# Reshaping a nanobody against a restriction endonuclease S subunit

The target, restriction endonuclease subunit S from Lentilactobacillus parabuchneri: MTEIKQPKLRFSGFTDPWEQRKLGDVTRIIGGGTPDSHNPQYWNGEVNWFTPTEIDGSHYVKFSKRKITKEGLKKSSAKLLPAGSVLLTSRATIGDMAIILKPSATNQGFQSIATNANISNEFIYAMEPKIKAYALKHAAGSTFLEISSHEVKNMKIPFPSYDEQSKLGDLSVTIGNLIAANQDKINQLKQLKKLLMQKIFSQEWRFKGFTDPWYTRKCQNGTFAEVR

The starting nanobody (VHH): EVQLVESGGGLVQPGGSLRLSCAASGYIDRIAGTGWYRQAPGKGREFVAAIYRSGGTNYADSVKGRFTISRDNSKNTVYLQMNSLRAEDTAVYYCAARDDFDLDKLYWGQGTQVTVSS

This is the structural model for those sequences.
């Protein structure tokens, strides 16, 4: 039985209830594989091959650190994901996401989501906080925690129509771009602060009217005396 | 290759504390997670605690509330703070790291002895 809910906020013109669906029922969940590392014929080819630590918070990824050959792909458990697929880390890190810009493979640390004409990849990516919370809750293992393909397929996600998914995805991308632009500005301000303090402490710059040399004082007993 | 070196073991009285260190060297960018395992005499190796690259942690039920795992990325070192030690905590403690490239591969340290005795 599908539990139907309405969001508190919604784009104008959308009134249909969101429908709870299992992720595996509406998308393809695709694991990865590792070609034999001792066979050089499988490596340094043209096929992207991602590992979990390469998923660093970037929304999109185009090139992997390492690549495999078509033979490496064919002779291993690695599978080719179509461009636009959503990478989802399932081992090593859990619940991190990125959208691939080119057809790519992964090692076995992913349970990636190949979408279709009825499911927006940007909508899936926008659901990352909910997907990550689910993945962490359902991770299991006696050594390092992992989320299985079975658990990812069974994740229930509320889906609106594709048109509404698309608008929500576009909103998420727009907000992400604004966040990135502001972080760049913050980083620039941090660099300026660092440079100014460096110049002041090296005595290259001083406020007008202050000409005395700086004094050096010895720190005693882990307690710091006044500095002026 | 990743090399792991444990330190900080020793003899301690019940109720006491020790801090274990696991220093990593080599291809440290390939480390996806680091954990502690222990082996008491005549028993198999058992999980104690893990910290993942994301910062998440996981503990065995027998050590929850008493042990804390943490990481200092500037030193490439993972720590296990062990408080309220009991005789049953006596074991050789091993550090292990999971390889990001081959997730079925673990790198192991040589182990450090922890003895809880009055």

The site consisted mostly of loops and included the target's W49–E54, R66, R91–I94, N107–G109 and G141–L145. The binder's CDR3 lay across target T53, N107 and R91, while its CDR2 met target F144 and L145. Numbering is sequential along each chain and follows no antibody scheme. None of these nanobodies was made or assayed; structures and outcomes alike were computed.

## CDR3 and the target's R91 and T53

Round 1 combined A32V, L103S and D104T, and predicted affinity stayed about the same. In CDR1, V32 kept alanine's contact with target A92 and also reached T53. In CDR3, S103 exchanged leucine's packing against target R91 and Q108 for hydrogen bonds to R91 and the G109 backbone. T104 rested on target Q108 but gave up the salt bridge to R91, and binder R98 lost its bridge to target E146. Gains and losses may have cancelled. The starting sequence remained the working design.

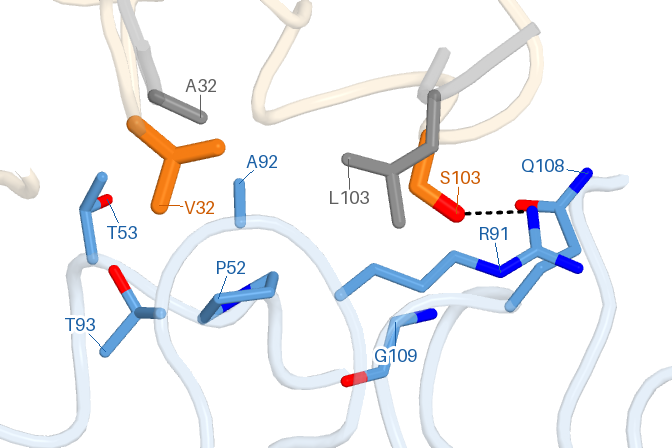
L103S and A32V near target T53, R91, A92 and Q108, with old side chains in gray, new ones in orange and target residues in blue. Dashes in these pictures mark polar contacts in a single prediction; some don't hold up in repeat predictions, and the text doesn't count them.

Round 2 made the replacements R30L, I31L and D104E, and the variant was predicted to bind far worse. In CDR1, R30 had sat near the like charge of target R66, and I31 had grazed target T53. D104 had paired with target R91. The variant could not be placed reliably on the target, so the cause stayed unclear, and it was dropped.

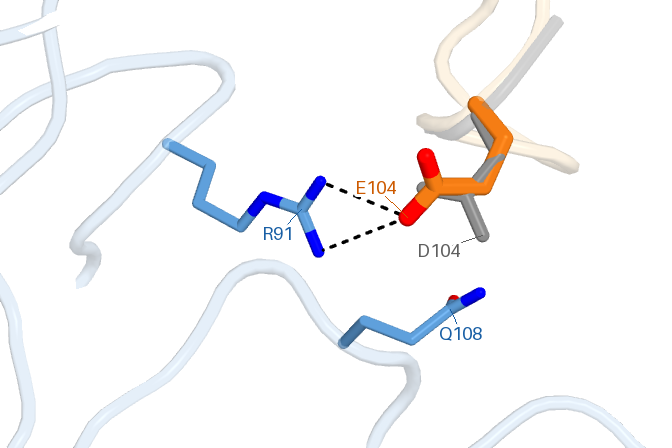
D104E beside target R91 and Q108.

Round 3, with S54G and R98Q, gave a better predicted binder. CDR2 position 54 only brushed target T93 before and after. In CDR3, Q98 still lay against target F144, but lost both arginine's salt bridge to target E146 and its positive charge near target R91. Relief of that repulsion may have outweighed the lost bridge, though glycine's flexibility could also have helped. Both replacements entered the working design.

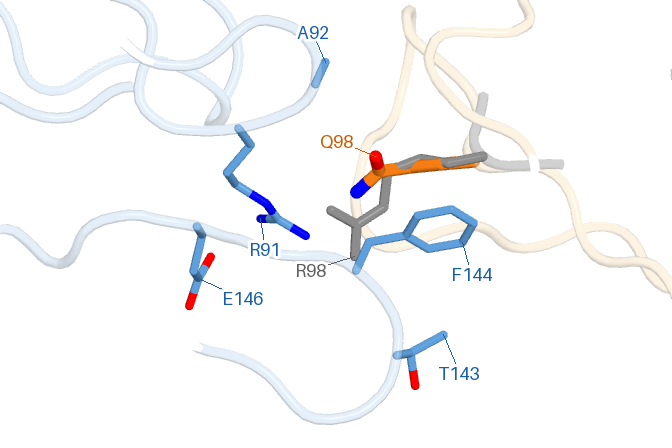
R98Q among target R91, F144 and E146.

Round 4 swapped neighbouring CDR3 residues through D100F and F101D, and predicted affinity decreased sharply. D100 had hydrogen bonded to target T51 and T53, while F101 had lain against target T34, S37, W43, W49 and R66. No dependable pose emerged. The swap plausibly put a nonpolar ring against hydroxyls and a charge against tryptophans, and it was not kept.

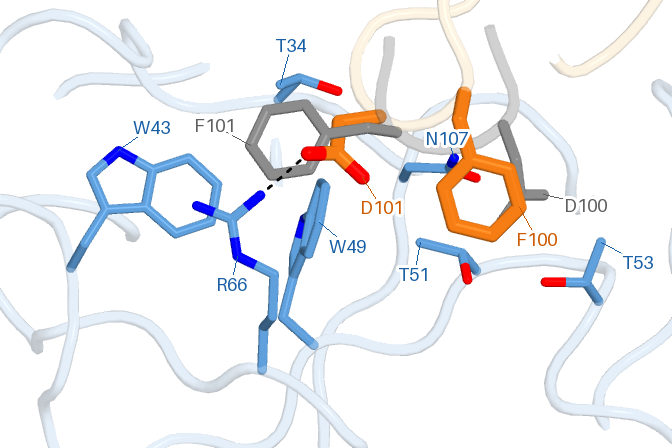
D100F and F101D with target W43, W49, T51, T53 and R66.

Round 5 introduced G56L, D100E and F101Y, and the result was expected to be a stronger binder. In CDR2, L56 reached the hydrophobic target residues L136 and L145, where glycine had made no steady contact. The longer E100 kept hydrogen bonds to target T51 and T53 and added a salt bridge to R66. Y101 retained its backbone bonds to target T34 and N107, while its packing narrowed to W49 and R66.

Nearby, binder F47 settled against target S142 and T143, and binder N58 bonded to the T143 backbone, as binder Y37 and L106 let go of that residue. The added hydrophobic contact may have helped, but no replacement was isolated. All three were carried forward.

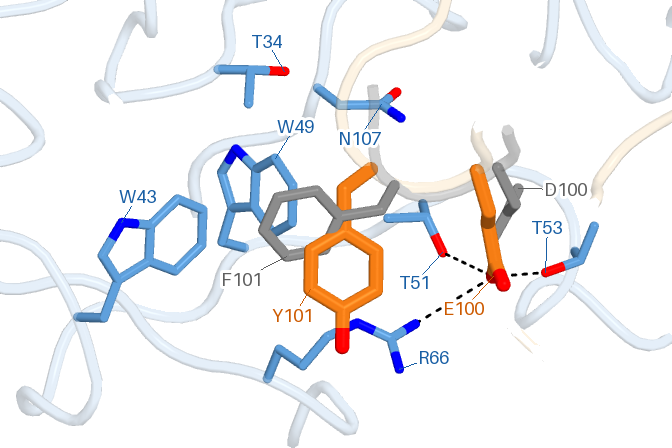
D100E and F101Y with target W49, T51, T53, R66 and N107.

## Around the target's F144 loop

Round 6 paired Y52L with L103V and produced a much poorer predicted binder. In CDR2, Y52 had touched target A92, F144 and L145 and hydrogen bonded to the L145 backbone; leucine touched I94 and F144. In CDR3, V103 stayed against target R91 and Q108 but lost the contact with target P52 and the backbone bond to R91. Binder A96 also left target F144. Either replacement could have been responsible, and neither was kept.

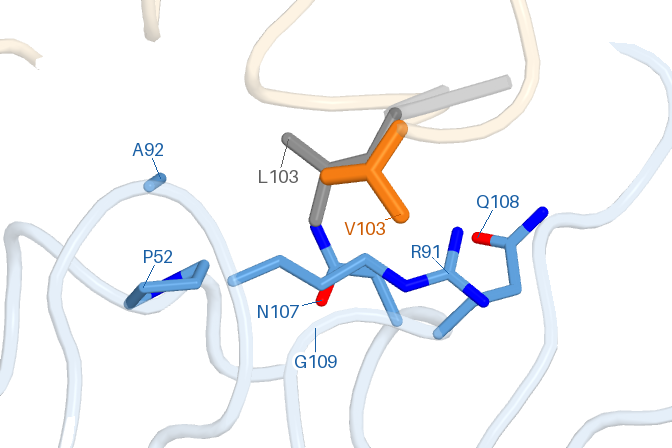
L103V near target P52, R91 and Q108.

Round 7 tried G35A, A50F and D102L, which together were predicted to bind far worse. A35 in CDR1 now pressed on target F144, and F50 in CDR2 extended alanine's F144 contact to L145. L102 in CDR3 met target S37, abandoning aspartate's contact with target T34 and hydrogen bond to Q108. Binder F47, A96 and D104 lost contacts with target S142, F144 and Q108, respectively. Crowding near F144 or the missing polar bonds could explain the decline. The working design was unchanged.

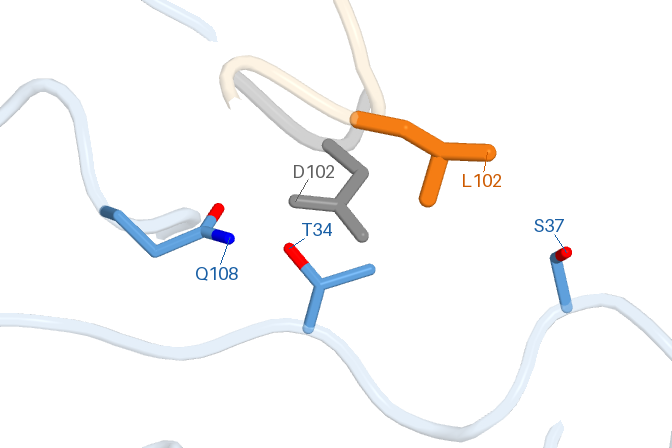
D102L with target T34, S37 and Q108.

Round 8 tested G35L alone, and predicted affinity fell steeply. The glycine had only skimmed target F144, and with leucine no trustworthy pose was found. The likely reading was that this position had no room for a large side chain, so glycine stayed.

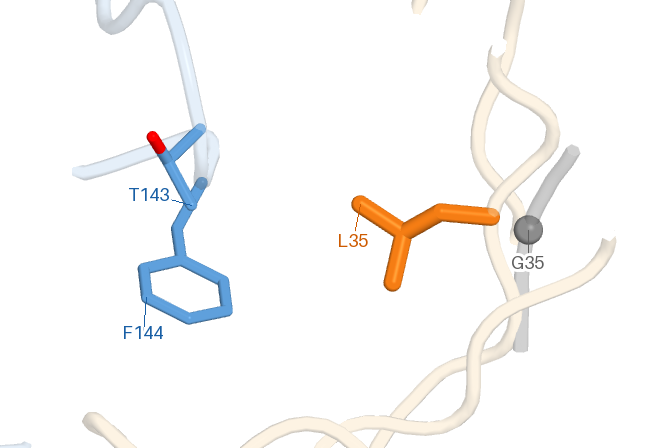
G35L beside target T143 and F144.

Round 9, Y59H, left predicted affinity essentially unchanged. Both rings sat at the fringe of the CDR2 interface, scarcely reaching target G141, which probably explained the indifference. The working design kept tyrosine.

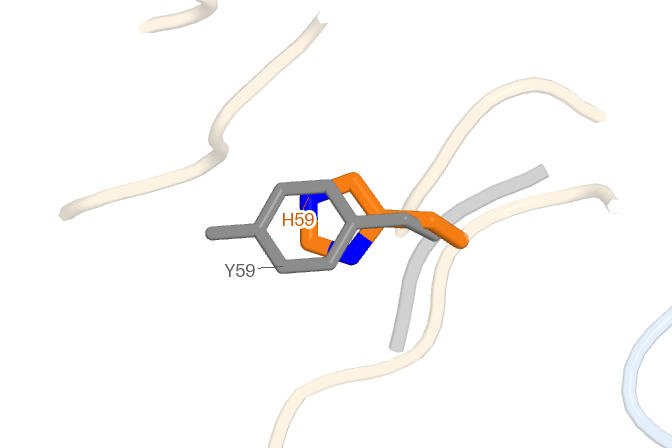
Y59H, with no target residue near enough to be drawn.

## CDR2 and CDR3 near the target's T53 and A92

Round 10 brought in R53Y and E100D, and the variant was predicted to bind about equally well. Binder Y53 lost arginine's hydrogen bond to target T53 but lay against both T53 and T93. D100 preserved hydrogen bonds to target T51 and T53 and the R66 salt bridge, suggesting that either acid suited this polar patch. Binder A96 slipped off target F144. Neither replacement was adopted.

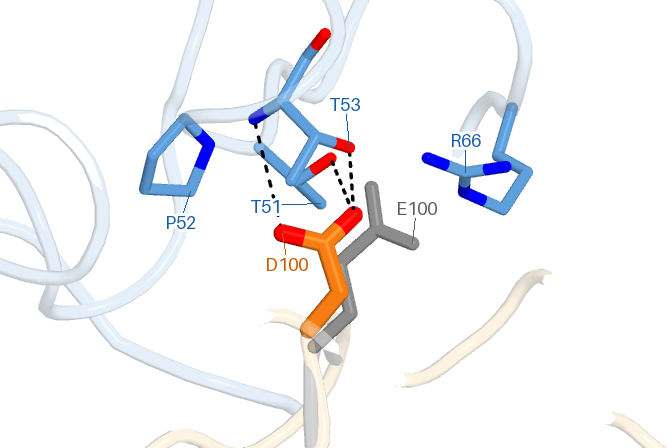
E100D among target T51, P52, T53 and R66.

Round 11 combined R53K with Y101N and gave a comparable predicted binder. K53 still touched target T53, without the hydrogen bond. N101 lost contact with target R66 but kept W49 and the backbone bonds to target T34 and N107. The main chain at binder position 101 may therefore have mattered more than the ring. The working design stood.

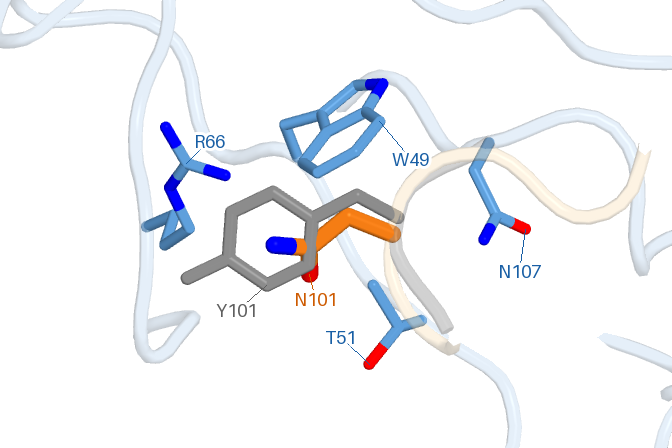
Y101N near target W49, R66 and N107.

Round 12 made the single replacement Y52I, and predicted affinity increased. Isoleucine gave up tyrosine's packing and hydrogen bond at target L145, kept A92 and F144, and added I94. Binder R53 and G54 both formed main-chain hydrogen bonds with the backbone of target A92, and R53 reached target T93, although binder A96 lost target F144.

The compact, beta-branched side chain apparently let CDR2 settle against the target's A92 loop. Leucine in round 6 had also reached I94 but had not held A92, though the accompanying L103V clouded that comparison. I52 joined the working design.

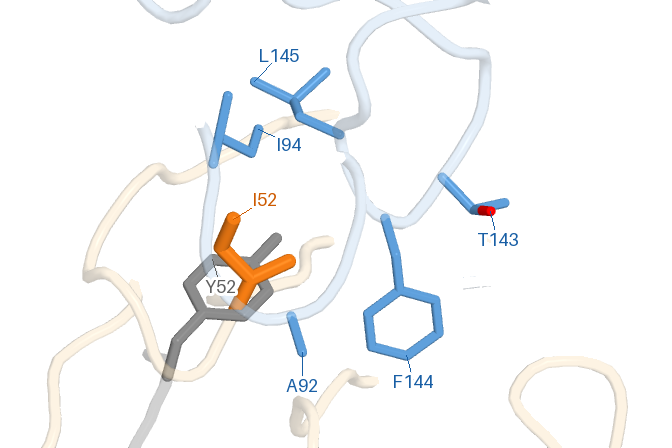
Y52I with target A92, I94, F144 and L145.

## The CDRs across the target's F144, A92 and T53

Round 13 applied T34N and A50L to the binder, which was then expected to be much weaker. Binder T34 in CDR1 had hardly met target F144, whereas A50 had rested directly on it. There was no reliable pose to inspect. Leucine may have crowded the target's ring, or asparagine may have disturbed CDR1. Both were discarded.

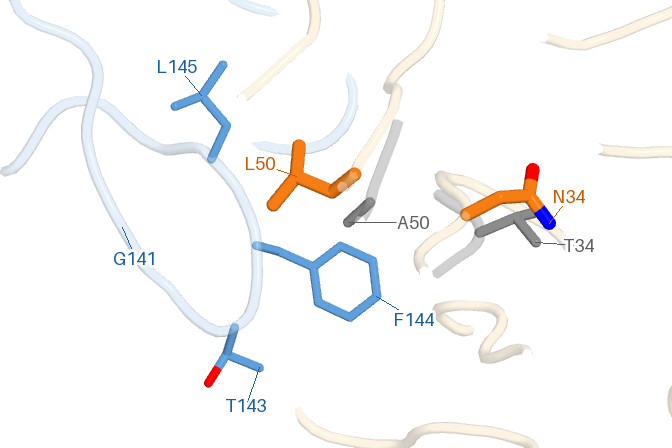
Binder A50L and T34N near target T143, F144 and L145.

Round 14 changed CDR3 with Q98V and E100Y, giving a far poorer predicted binder. Q98 had flanked target F144, and E100 had hydrogen bonded to target T51 and T53. The variant could not be positioned with confidence and was set aside. As in round 4, an aromatic residue had displaced the acid at position 100, a suggestive pattern, although each case included another replacement.

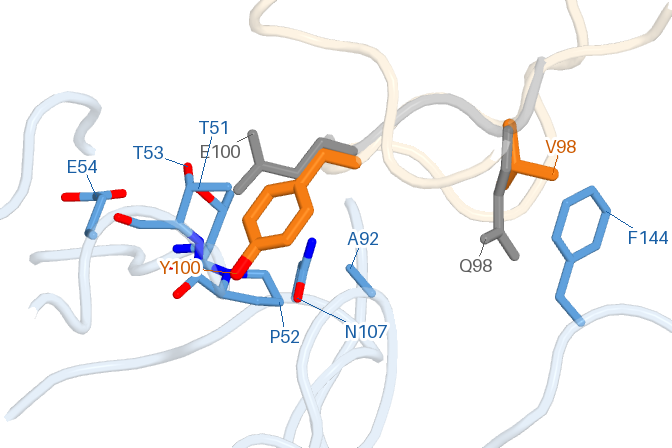
E100Y and Q98V, with the variant laid onto the earlier design's pose, near target T51, T53, A92 and F144.

Round 15 rewrote CDR2 with I52T, R53P and G54A, and the variant was predicted to bind worse. T52 only grazed target A92, losing isoleucine's hydrophobic packing. P53 touched target T53 and A92, but neither it nor A54 kept the main-chain bond to A92; proline has no amide hydrogen to donate. Binder A32, L56 and N58 lost contacts with target A92, L136 and S142, respectively. The whole loop seemed to have loosened, and the working design was retained.

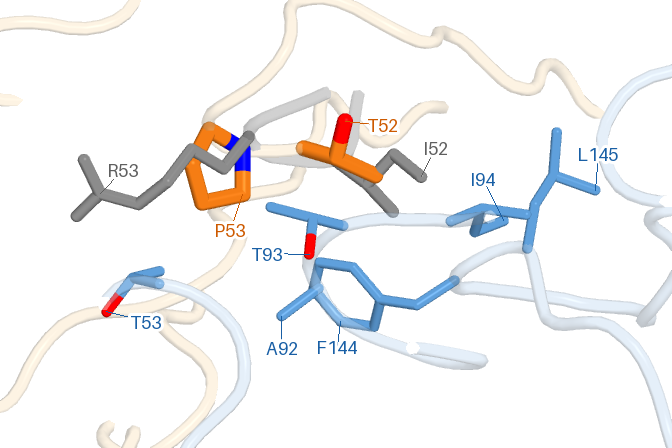
R53P and I52T with target T53, A92, I94 and F144.

Round 16 tried A50L, R53S and A96F, and predicted affinity decreased greatly. A50 and, marginally, A96 in CDR3 had bordered target F144, while R53 had lain against target T53 and T93 and bonded to the A92 backbone. With no credible pose, excess bulk around F144 was only an inference, though it agreed with rounds 7, 8 and 13. Nothing was carried forward.

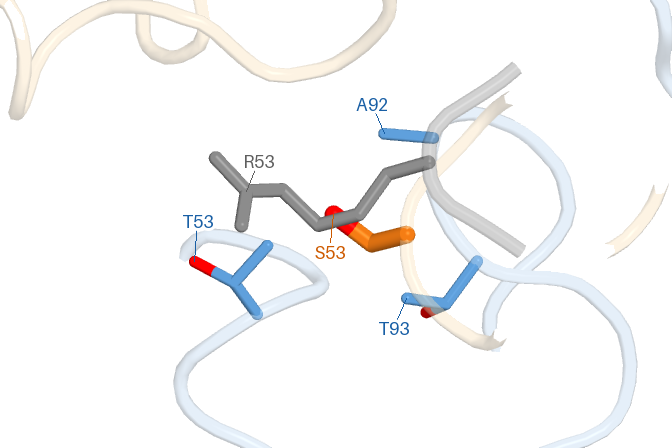
R53S beside target T53, A92 and T93.

Round 17 combined I52Y with D102T, and the result was expected to be a much weaker binder. Tyrosine regained its bond to the target's L145 backbone but lost I94. The main-chain bonds from binder R53 and G54 to target A92 vanished, as did the contact of R53 with target T93. T102 still touched target T34 but now bonded to Q108 through its backbone, and binder E100 regained a salt bridge to target R66. Undoing round 12 probably explained part of the drop, and D102T may have added to it. Neither was kept.

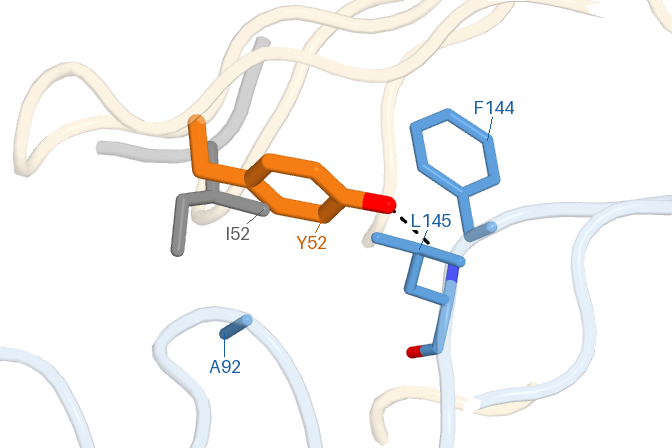
I52Y, with the old binder laid onto the new pose, near target A92, F144 and L145.

## The whole interface

The best design overall was the working design from round 12, carrying Y52I, S54G, G56L, R98Q, D100E and F101Y. It was predicted to bind far better than the starting nanobody, with a confidently modelled interface.

Its sequence: EVQLVESGGGLVQPGGSLRLSCAASGYIDRIAGTGWYRQAPGKGREFVAAIIRGGLTNYADSVKGRFTISRDNSKNTVYLQMNSLRAEDTAVYYCAAQDEYDLDKLYWGQGTQVTVSS

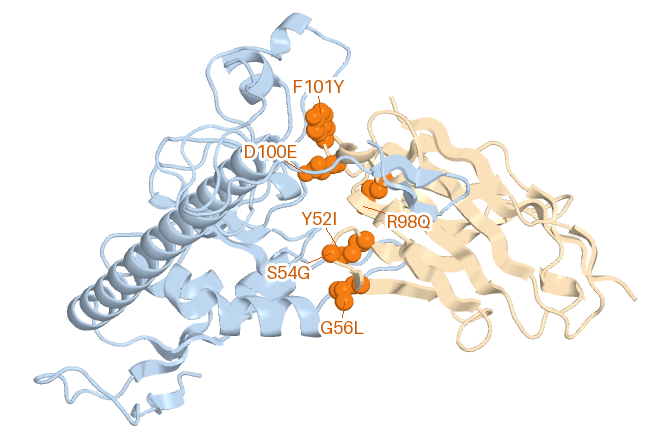
The whole final complex, with the target in pale blue, the binder in pale orange and side chains that differ from the start as orange spheres.

In CDR2, the predictions favored isoleucine at binder position 52, against target A92, I94 and F144, the only gain traced to a single replacement. They also favored a backbone at 53 and 54 able to bond with target A92. Leucine at 56, covering target L136 and L145, and neutral glutamine at CDR3 position 98, against target F144, each belonged to a favored combination.

Elsewhere in CDR3, the preferred designs had an acid at 100 facing target T51 and T53, and backbone bonds from 101 to target T34 and N107. They kept D102, L103 and D104 around target Q108 and R91, although serine at 103 and threonine at 104 were tolerated alongside A32V. Binder positions 53, 59 and 101 also accepted some variety.

The predictions argued against bulk at binder positions 35 and 50, where glycine and alanine appeared to leave room for target F144. On the weaker evidence of combined replacements, they also disfavored aromatics at 100, proline at 53 and removal of the aspartate at 102.